Interviewer: The target is an amidohydrolase family protein from bacteria, with this sequence: MIDFHAHMGRLYREGYPEKHYLTAAQLVDRMNRDGVDISVLLPLESPEGSWGWLLTEECVAARDEFPDRLIAFMCIDPRYPRVEELFDVCVEKYGCKGFGEHVPGMAFDDPRCKVIYRKCHEYGMPIDVEIGGVCTDEPGLPRLEACLKEFPNCIFVGHGPGFWANISAEDVNMYGYPDEPVVPGGALDRLMAEYDNLYADLSAGSGWNAISRDPEFFDGFIERNWQRLMYGSDIMFASHEIPQVEWMHELQVAPEVHYAIAQGNARRLLKLDEQ
The starting binder is a 94-residue minibinder: MAKRIIEILDRVEERILEANENGEGFTRLDLIDALVEELEEATDEEEKELLIYQIIRQIAVVDDREELFEKYLSLVDDEDSVEQGREAYRALIE

Modelled complex:
Amino acid sequence: MIDFHAHMGRLYREGYPEKHYLTAAQLVDRMNRDGVDISVLLPLESPEGSWGWLLTEECVAARDEFPDRLIAFMCIDPRYPRVEELFDVCVEKYGCKGFGEHVPGMAFDDPRCKVIYRKCHEYGMPIDVEIGGVCTDEPGLPRLEACLKEFPNCIFVGHGPGFWANISAEDVNMYGYPDEPVVPGGALDRLMAEYDNLYADLSAGSGWNAISRDPEFFDGFIERNWQRLMYGSDIMFASHEIPQVEWMHELQVAPEVHYAIAQGNARRLLKLDEQ
Amino acid sequence: MAKRIIEILDRVEERILEANENGEGFTRLDLIDALVEELEEATDEEEKELLIYQIIRQIAVVDDREELFEKYLSLVDDEDSVEQGREAYRALIE
């Protein structure tokens, strides 16, 4: 399968153990144990996303070490004055296949963020976005919706507590993990039905919350939206427990649906089968 | 270039771990201090630009960023590095 949301390197955060370093080799070793053929490496260059550094160049170096196993994305903080120039370098020189993880401490529709969405639109590239506590939106995701309309060739891949809380029409706590059953008619079903450029990765505690808080509702969500869903881990260290791995292996759906979520949707977005 | 950046980051981590070997943890100030030490030793202009950006990036998101920025400027002797730092800082806070 393809992991659409992986990290590596040094992710320094408050309380982060100094020896939590995930090398490219350790990541590939974990991928082998998990049945992951390809992982997308997401840099964390906005300071709100990591105290340390996971630079685009670090992800590119890891991809060059394991070119058949790893794909590099770029990440550029929207406040960097040479964003557009650096974006083009990352595509043309480094061979980055998308943008992420986008988690700057600003409104999701800030004009500086829109520069990045416009670049992704011009290239027809995916952007992996964490919406909610850091890069802000409101219940119902009106800022994301405005960007989906404005940038139809930018492929927004939703991630994070604020994104997944919107699976429900009620109890939309964008800063946590809701415990309540899902109320039908949430924004995610509507947005995925209305916009061809909205996808999601199933990574992290937030993706697991969406899967596990109301499993019968999530079965229906897969039935309606499977062409927009992608496996993802949000792995940060070698011993990281990722319940999505076993869930994906045990998922009882039609073979076409399983293939799409496990790798087919990611292959299309990353243009892996183009000649 | 990407391999050279990893080597710089490895040295930065070694400075931090050595400074914090008593288990007090890792702070943003420790990261900034280690990056500044690497900048003072750097001779390659592209490495200097990367280090200046990383230093200013870490400064721009803290509550006391103005005071910490002035501390950064007081530690940097090179006029070109000072000007790059001011330009990057201005861009990041606007």
The structures and the binding effects discussed here are all computed, none measured, so each one is a prediction. The first trial is Leu31→Phe, in the binder's helix 2. Does it hurt the binder's binding?

Designer: In the starting design, the model doesn't settle on a trustworthy placement against the target, so I can't say what Leu31 touches. As for the mutation, no, predicted binding is essentially unchanged, and the starting design stays the working design. Phe31 is modelled against the target's Trp51 and Gly52. An aromatic ring plausibly suits a tryptophan, but that contact alone doesn't seem to be enough.

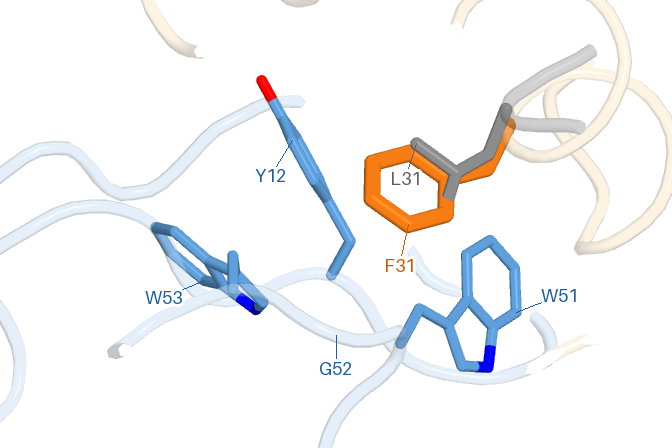
Leu31→Phe in the binder, with the old side chain in gray, the new one in orange and the target's Tyr12, Trp51, Gly52 and Trp53 in blue. Throughout, dashed lines are the polar contacts of just the one model drawn; the text goes by what most predictions agree on, which may be fewer bonds.

Interviewer: The next trial is Leu17→Glu, in helix 1 of the binder. Should it be avoided?

Designer: Leu17 has no dependable contacts to report, for the same reason. Not necessarily; the mutation is predicted to be neutral, and the working design doesn't change. Glu17 has no reliable placement either, so the model gives no basis for explaining the result.

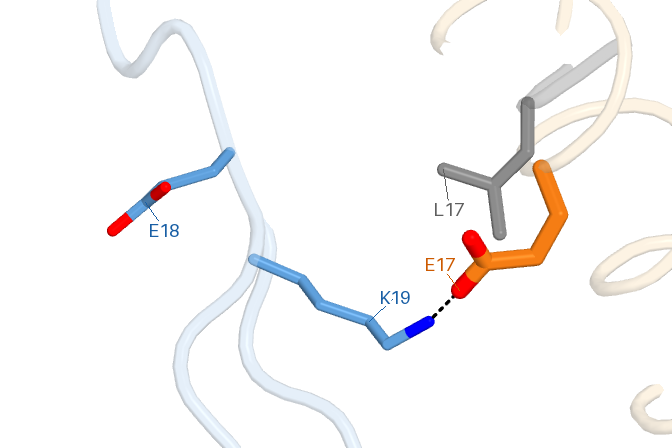
Leu17→Glu in the binder, drawn with the target's Glu18 and Lys19.

Interviewer: Now Leu92→Phe, in helix 5, near the binder's C-terminus. Does it do anything to binding at all?

Designer: The old Leu92 is another residue without a trustworthy placement. Yes, the mutation is predicted to strengthen binding, and the design carrying it becomes the working design. Phe92 now rests against the target's Pro47, Asp77 and Arg79. A likely reason is that the larger, flat ring offers more nonpolar surface to the proline and to the carbon-rich part of the arginine.

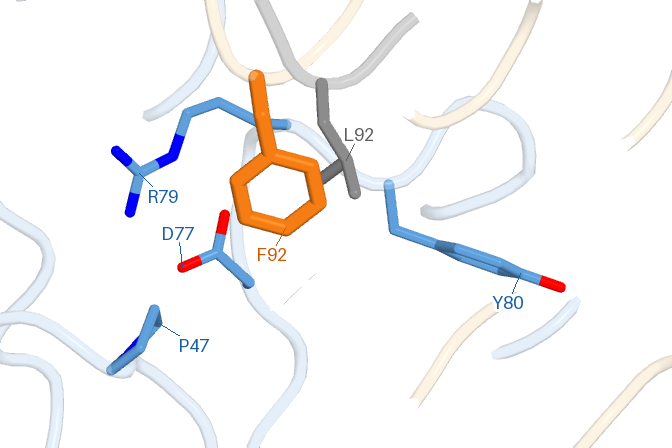
Leu92→Phe in the binder, drawn with the target's Pro47, Asp77, Arg79 and Tyr80.

Interviewer: With Phe92 in place, the trial is Glu13→His, in helix 1. Does that hurt binding?

Designer: Glu13 forms a salt bridge with the target's Arg10. Even so, no, predicted binding is essentially unchanged, and Glu13 stays in the working design. His13 gives up the salt bridge but sits against the target's Arg10 and Tyr12, with a hydrogen bond to Tyr12. The binder's Ile16 also picks up contact with Tyr12. Perhaps the new contacts roughly make up for the lost charge pair.

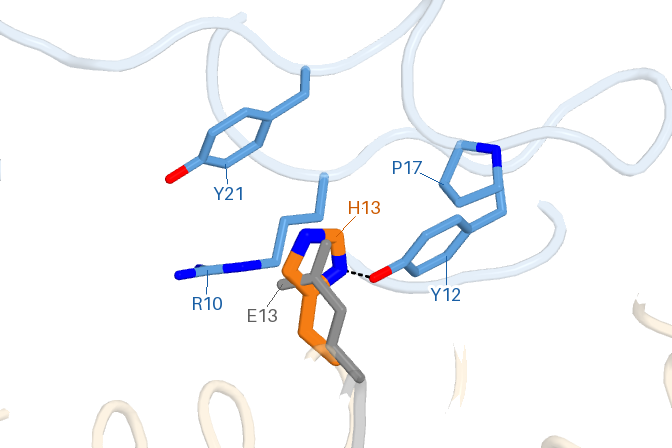
Glu13→His in the binder, drawn with the target's Arg10, Tyr12, Pro17 and Tyr21.

Interviewer: Three mutations come together next: Leu9→Tyr/Gln58→Asp/Val61→Ile. The first is in helix 1, the others in helix 3. Should this set be avoided?

Designer: Leu9 packs against the target's Trp53, Leu55 and Glu58. Gln58 only grazes Trp51, and Val61 sits against Pro47 and Glu48. Not necessarily; the set is predicted to be neutral, and the working design stays as it is. Tyr9 keeps Trp53 and Leu55 but loses Glu58, Asp58 has no steady contact, and Ile61 keeps only Pro47. The binder's Ile6 gains contact with the target's Glu57. Small gains and losses may cancel, but the trial can't separate the three.

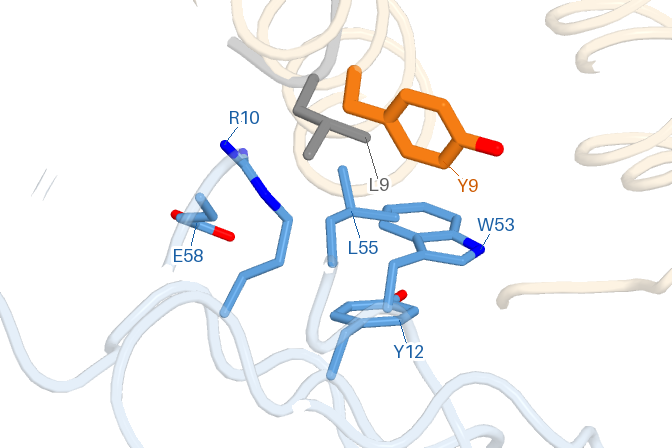
Leu9→Tyr in the binder, drawn with the target's Arg10, Tyr12, Trp53, Leu55 and Glu58.

Interviewer: Another set: Asn20→Lys in helix 1, Phe26→Asn in a loop and Tyr72→Leu in helix 4. Does it do anything to binding at all?

Designer: Asn20 and Tyr72 make no steady contact with the target, whereas Phe26 packs against its Tyr12 and Trp51. Yes, the set is predicted to weaken binding, so it isn't carried forward. The model no longer places the binder with confidence, which leaves no new contacts to read. Replacing the aromatic Phe26 with a small polar residue is a plausible cause, though the other two mutations can't be cleared.

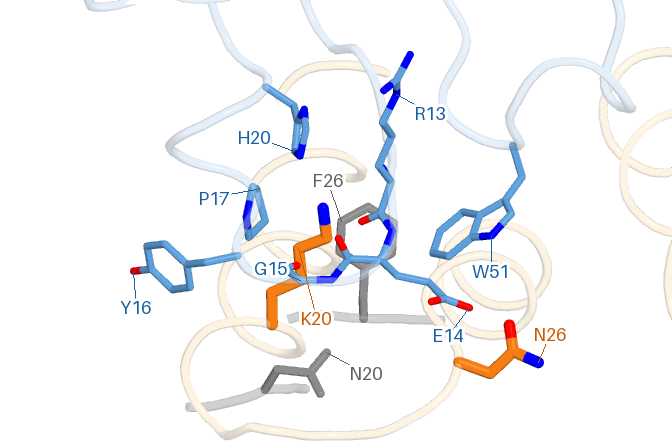
Phe26→Asn and Asn20→Lys, with the variant laid onto the earlier design's pose, and the target's Arg13, Glu14, Gly15, Tyr16, Pro17, His20 and Trp51.

Interviewer: Next is Ala2→Asn/Thr27→Met/Gln54→Ser, in helix 1, a loop and helix 3. Does this hurt binding?

Designer: Ala2 sits against the target's Glu57, Thr27 has only a glancing contact with Trp51, and Gln54 both packs against Trp53 and hydrogen-bonds to it. Yes, the set is expected to hurt binding, and the working design keeps all three original residues. Again the binder loses its confident placement. Shortening Gln54 to serine could cost the contact with Trp53, but the trial doesn't isolate that change.

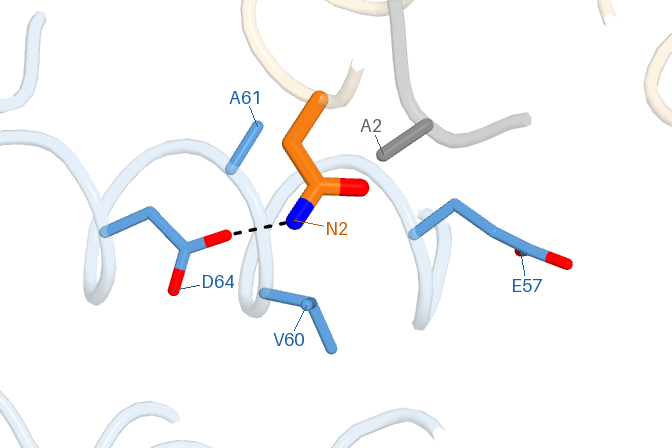
Ala2→Asn in the binder, drawn with the target's Glu57, Val60, Ala61 and Asp64.

Interviewer: Two of those positions return in Ala2→Ile/Gln54→His/Arg57→Val, with 57 also in helix 3. Should this one be avoided?

Designer: Ala2 and Gln54 have the contacts I just described. Arg57 hydrogen-bonds to the backbone of the target's Glu45 and packs against that residue. No, the set is predicted to boost binding, and all three mutations enter the working design. Ile2 reaches Glu57, Val60, Ala61 and Tyr94 of the target, His54 sits against Leu55, and Val57 against Pro47. More nonpolar contact is the likely theme, clearest at position 2, but the credit belongs to the set.

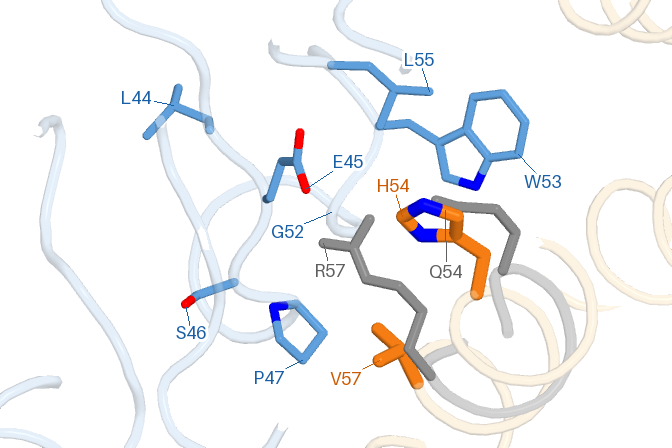
Arg57→Val and Gln54→His in the binder, drawn with the target's Leu44, Glu45, Ser46, Pro47, Gly52, Trp53 and Leu55.

Interviewer: Back to position 9, this time with Leu9→Ile alone. Does it do anything to binding at all?

Designer: Leu9 is packed against the target's Trp53, Leu55 and Glu58. Yes, the mutation is predicted to strengthen binding, so Ile9 joins the working design. Ile9 touches the same three residues, and the binder's Asp10 even loses a salt bridge with the target's Arg10. The contacts therefore don't explain the gain.

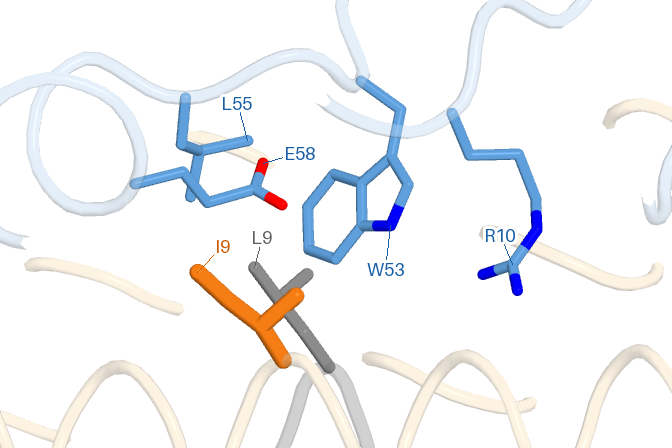
Leu9→Ile in the binder, drawn with the target's Arg10, Trp53, Leu55 and Glu58.

Interviewer: Then comes Leu50→Phe, in helix 3. Does it hurt binding?

Designer: Leu50 has only a slight contact with the target's Glu57. No, predicted binding is essentially unchanged, and the working design keeps Leu50. Phe50 does reach Trp53 and Leu55, while Ile6 gains contact with Glu57 and Phe92 with Asp77. Those added contacts bring no predicted benefit, and the model doesn't show why.

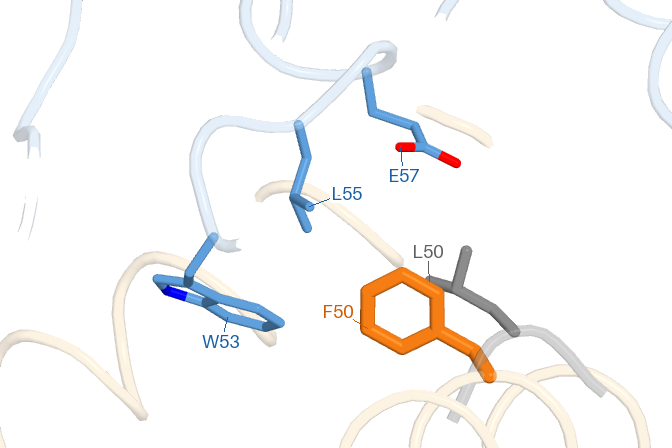
Leu50→Phe in the binder, drawn with the target's Trp53, Leu55 and Glu57.

Interviewer: The next set is Ile6→Leu/Phe26→Asp/Gln58→Asn, in helix 1, a loop and helix 3. Should it be avoided?

Designer: Ile6 packs against the target's Glu58 and Ala61, and Phe26 against Tyr12 and Trp51. Gln58 now hydrogen-bonds to the backbone of Trp51. Yes, predicted binding drops by a large margin, and none of the three is kept. Leu6 holds on to Glu58 only, Asp26 has no steady contact, and Asn58 merely skims Trp51, Gly52 and Trp53. Elsewhere, the binder's Arg28 loses its hydrogen bond to the backbone of Pro47, and Leu35 and His54 come away from Trp53. Some new contacts form around Tyr80, Arg82 and Leu86, evidently without compensating. Putting a charged group where an aromatic ring sat may be part of the problem, but the three effects can't be untangled.

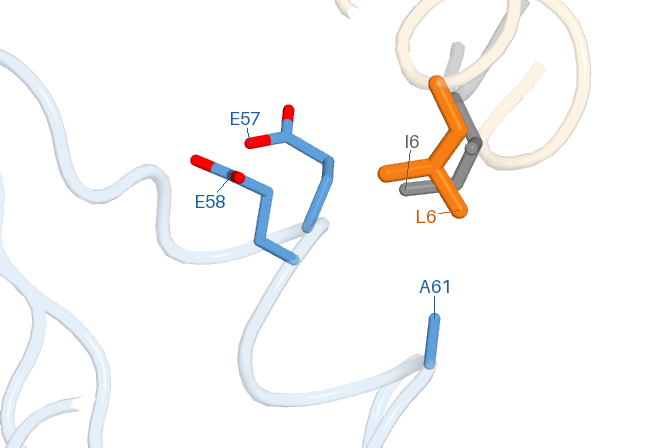
Ile6→Leu in the binder, drawn with the target's Glu57, Glu58 and Ala61.

Interviewer: Arg28 is itself the subject of the next trial: Arg28→Ile, in helix 2. Does it do anything to binding at all?

Designer: Arg28 hydrogen-bonds to the backbone of the target's Pro47 and packs against that residue. Yes, the mutation is predicted to weaken binding severely, so Arg28 stays. Ile28 touches the target's Arg13 instead, and the whole binder shifts. Phe26 loses Trp51, and Gln58 loses its hydrogen bond to that residue's backbone. Isoleucine's side chain can't hydrogen-bond, which probably explains at least part of the drop.

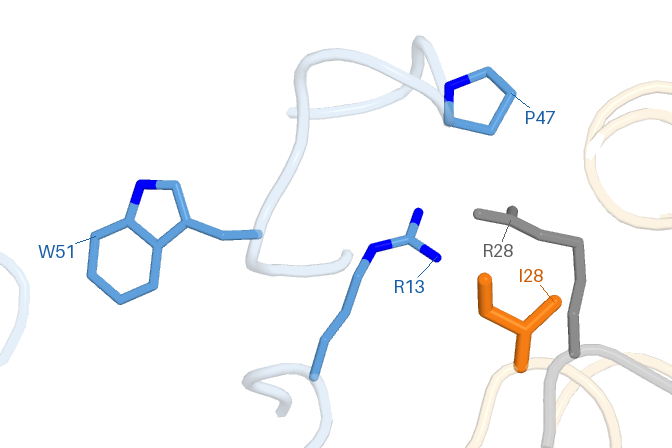
Arg28→Ile in the binder, drawn with the target's Arg13, Pro47 and Trp51.

Interviewer: And Gln58→Arg by itself, in helix 3? Does that hurt binding?

Designer: Gln58 holds the backbone of the target's Trp51 through a hydrogen bond. Yes, the mutation is predicted to hurt binding badly, and Gln58 remains in the working design. Arg58 bonds to the backbone of Gly52 instead and packs there. Ile9 and Asp10 of the binder both gain contact with the target's Arg10, but Arg28 loses its bond to the backbone of Pro47. The longer, charged side chain may disturb that neighboring arrangement.

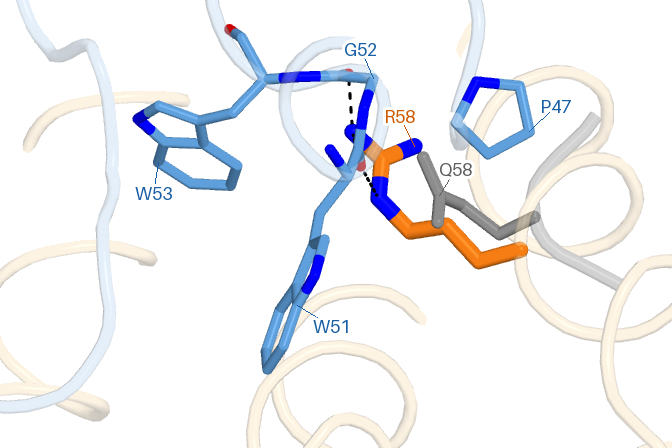
Gln58→Arg in the binder, drawn with the target's Pro47, Trp51, Gly52 and Trp53.

Interviewer: Now Ile5→Val/Glu13→Asn/Ala88→Tyr, the first two in helix 1 and the third in helix 5. Should these be avoided?

Designer: Ile5 sits against the target's Glu57. Glu13 has its salt bridge with Arg10 but also lies close to the like-charged Glu58, and Ala88 has little more than a light contact with Arg112. No, the set is predicted to boost binding, and it becomes part of the working design. Val5 keeps Glu57. Asn13 packs against Arg10 and Tyr12 and hydrogen-bonds to Tyr12 and Trp53. Tyr88 covers Tyr80 and Pro81 and hydrogen-bonds to Arg82. Losing the repulsion at 13 and gaining an aromatic ring at 88 may both help, though neither is tested alone.

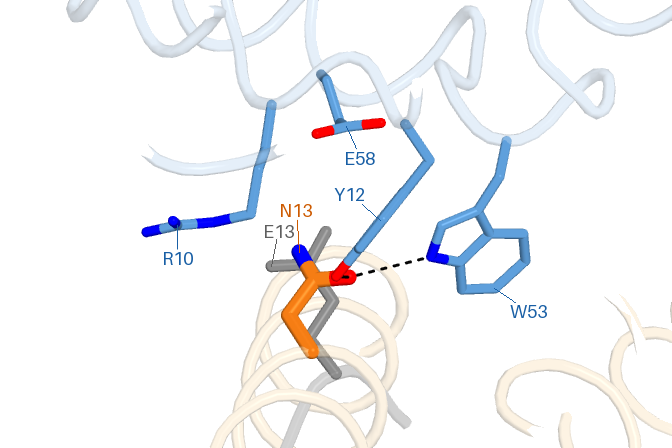
Glu13→Asn in the binder, drawn with the target's Arg10, Tyr12, Trp53 and Glu58.

Interviewer: Then Gly25→Ser/Gln58→Val/Val61→Ala, in a loop and, for the other two, helix 3. Does this do anything to binding at all?

Designer: Gly25 just brushes the target's Gly15, Gln58 bonds to the backbone of Trp51, and Val61 packs against Pro47. Yes, the set is predicted to weaken binding by a large margin, and the working design stands. Ser25 and Val58 make only faint contacts, with Lys19 and Trp53, while Ala61 still meets Pro47. The binder shifts, and Ile6, Ile9 and Asn13 each lose a contact. Valine can't replace glutamine's hydrogen bond, which is a likely contributor, but the set doesn't prove it.

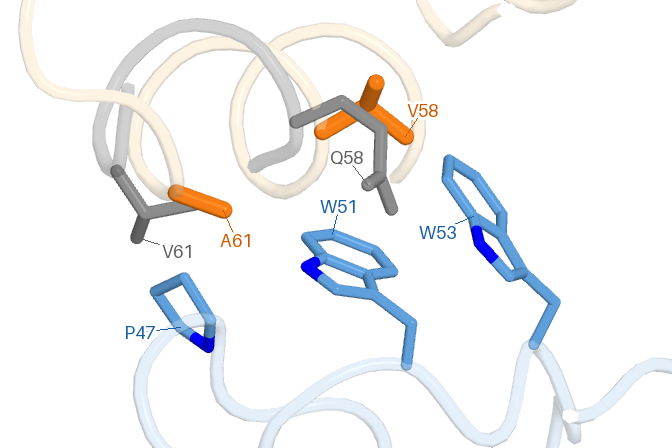
Val61→Ala and Gln58→Val, with the old binder laid onto the new pose, and the target's Pro47, Trp51 and Trp53.

Interviewer: Which design comes out on top?

Designer: The one that took in Ile5→Val/Glu13→Asn/Ala88→Tyr on top of the earlier gains. It is predicted to bind far better than the starting design, and its placement is now confident. Its sequence is: MIKRVIEIIDRVNERILEANENGEGFTRLDLIDALVEELEEATDEEEKELLIYHIIVQIAVVDDREELFEKYLSLVDDEDSVEQGREYYRAFIE

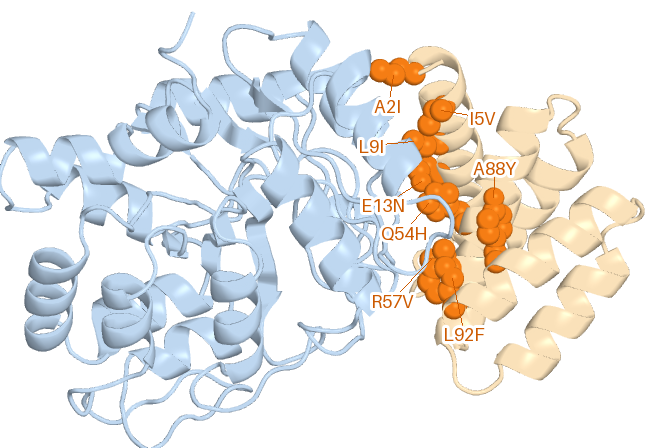
The whole final complex, with the target in pale blue, the binder in pale orange and the side chains that differ from the start as orange spheres.

Interviewer: So what does this target want from a binder?

Designer: The predictions favor a nonpolar face on helix 1, with isoleucine at 2, 6 and 9 and valine at 5, lying along the target's Trp53, Leu55, Glu57 and nearby residues. At 13, a polar, uncharged asparagine looks suitable, though it was only tried in a set. The aromatic Phe26 meets Tyr12, Pro17 and Trp51, and both sets that replaced it with a polar or charged residue did worse.

The clearest polar requirements are Arg28 and Gln58, whose side chains hold the backbones of Pro47 and Trp51. Single mutations at each, to isoleucine and arginine, are predicted to be very costly. Aspartate at 58 was tolerated in an early set, before that hydrogen bond appeared in the working design, so the lesson is firmest for the later designs. Valine at 57 and 61 suits Pro47. On helix 5, Phe92 has support from a trial of its own, while Tyr88 has support only as part of a set.

What the predictions advise against is disturbing the Arg28 and Gln58 pair, or trading Phe26 for something polar. They also caution against assuming that more contact means better binding: Phe50 adds contacts without any predicted gain.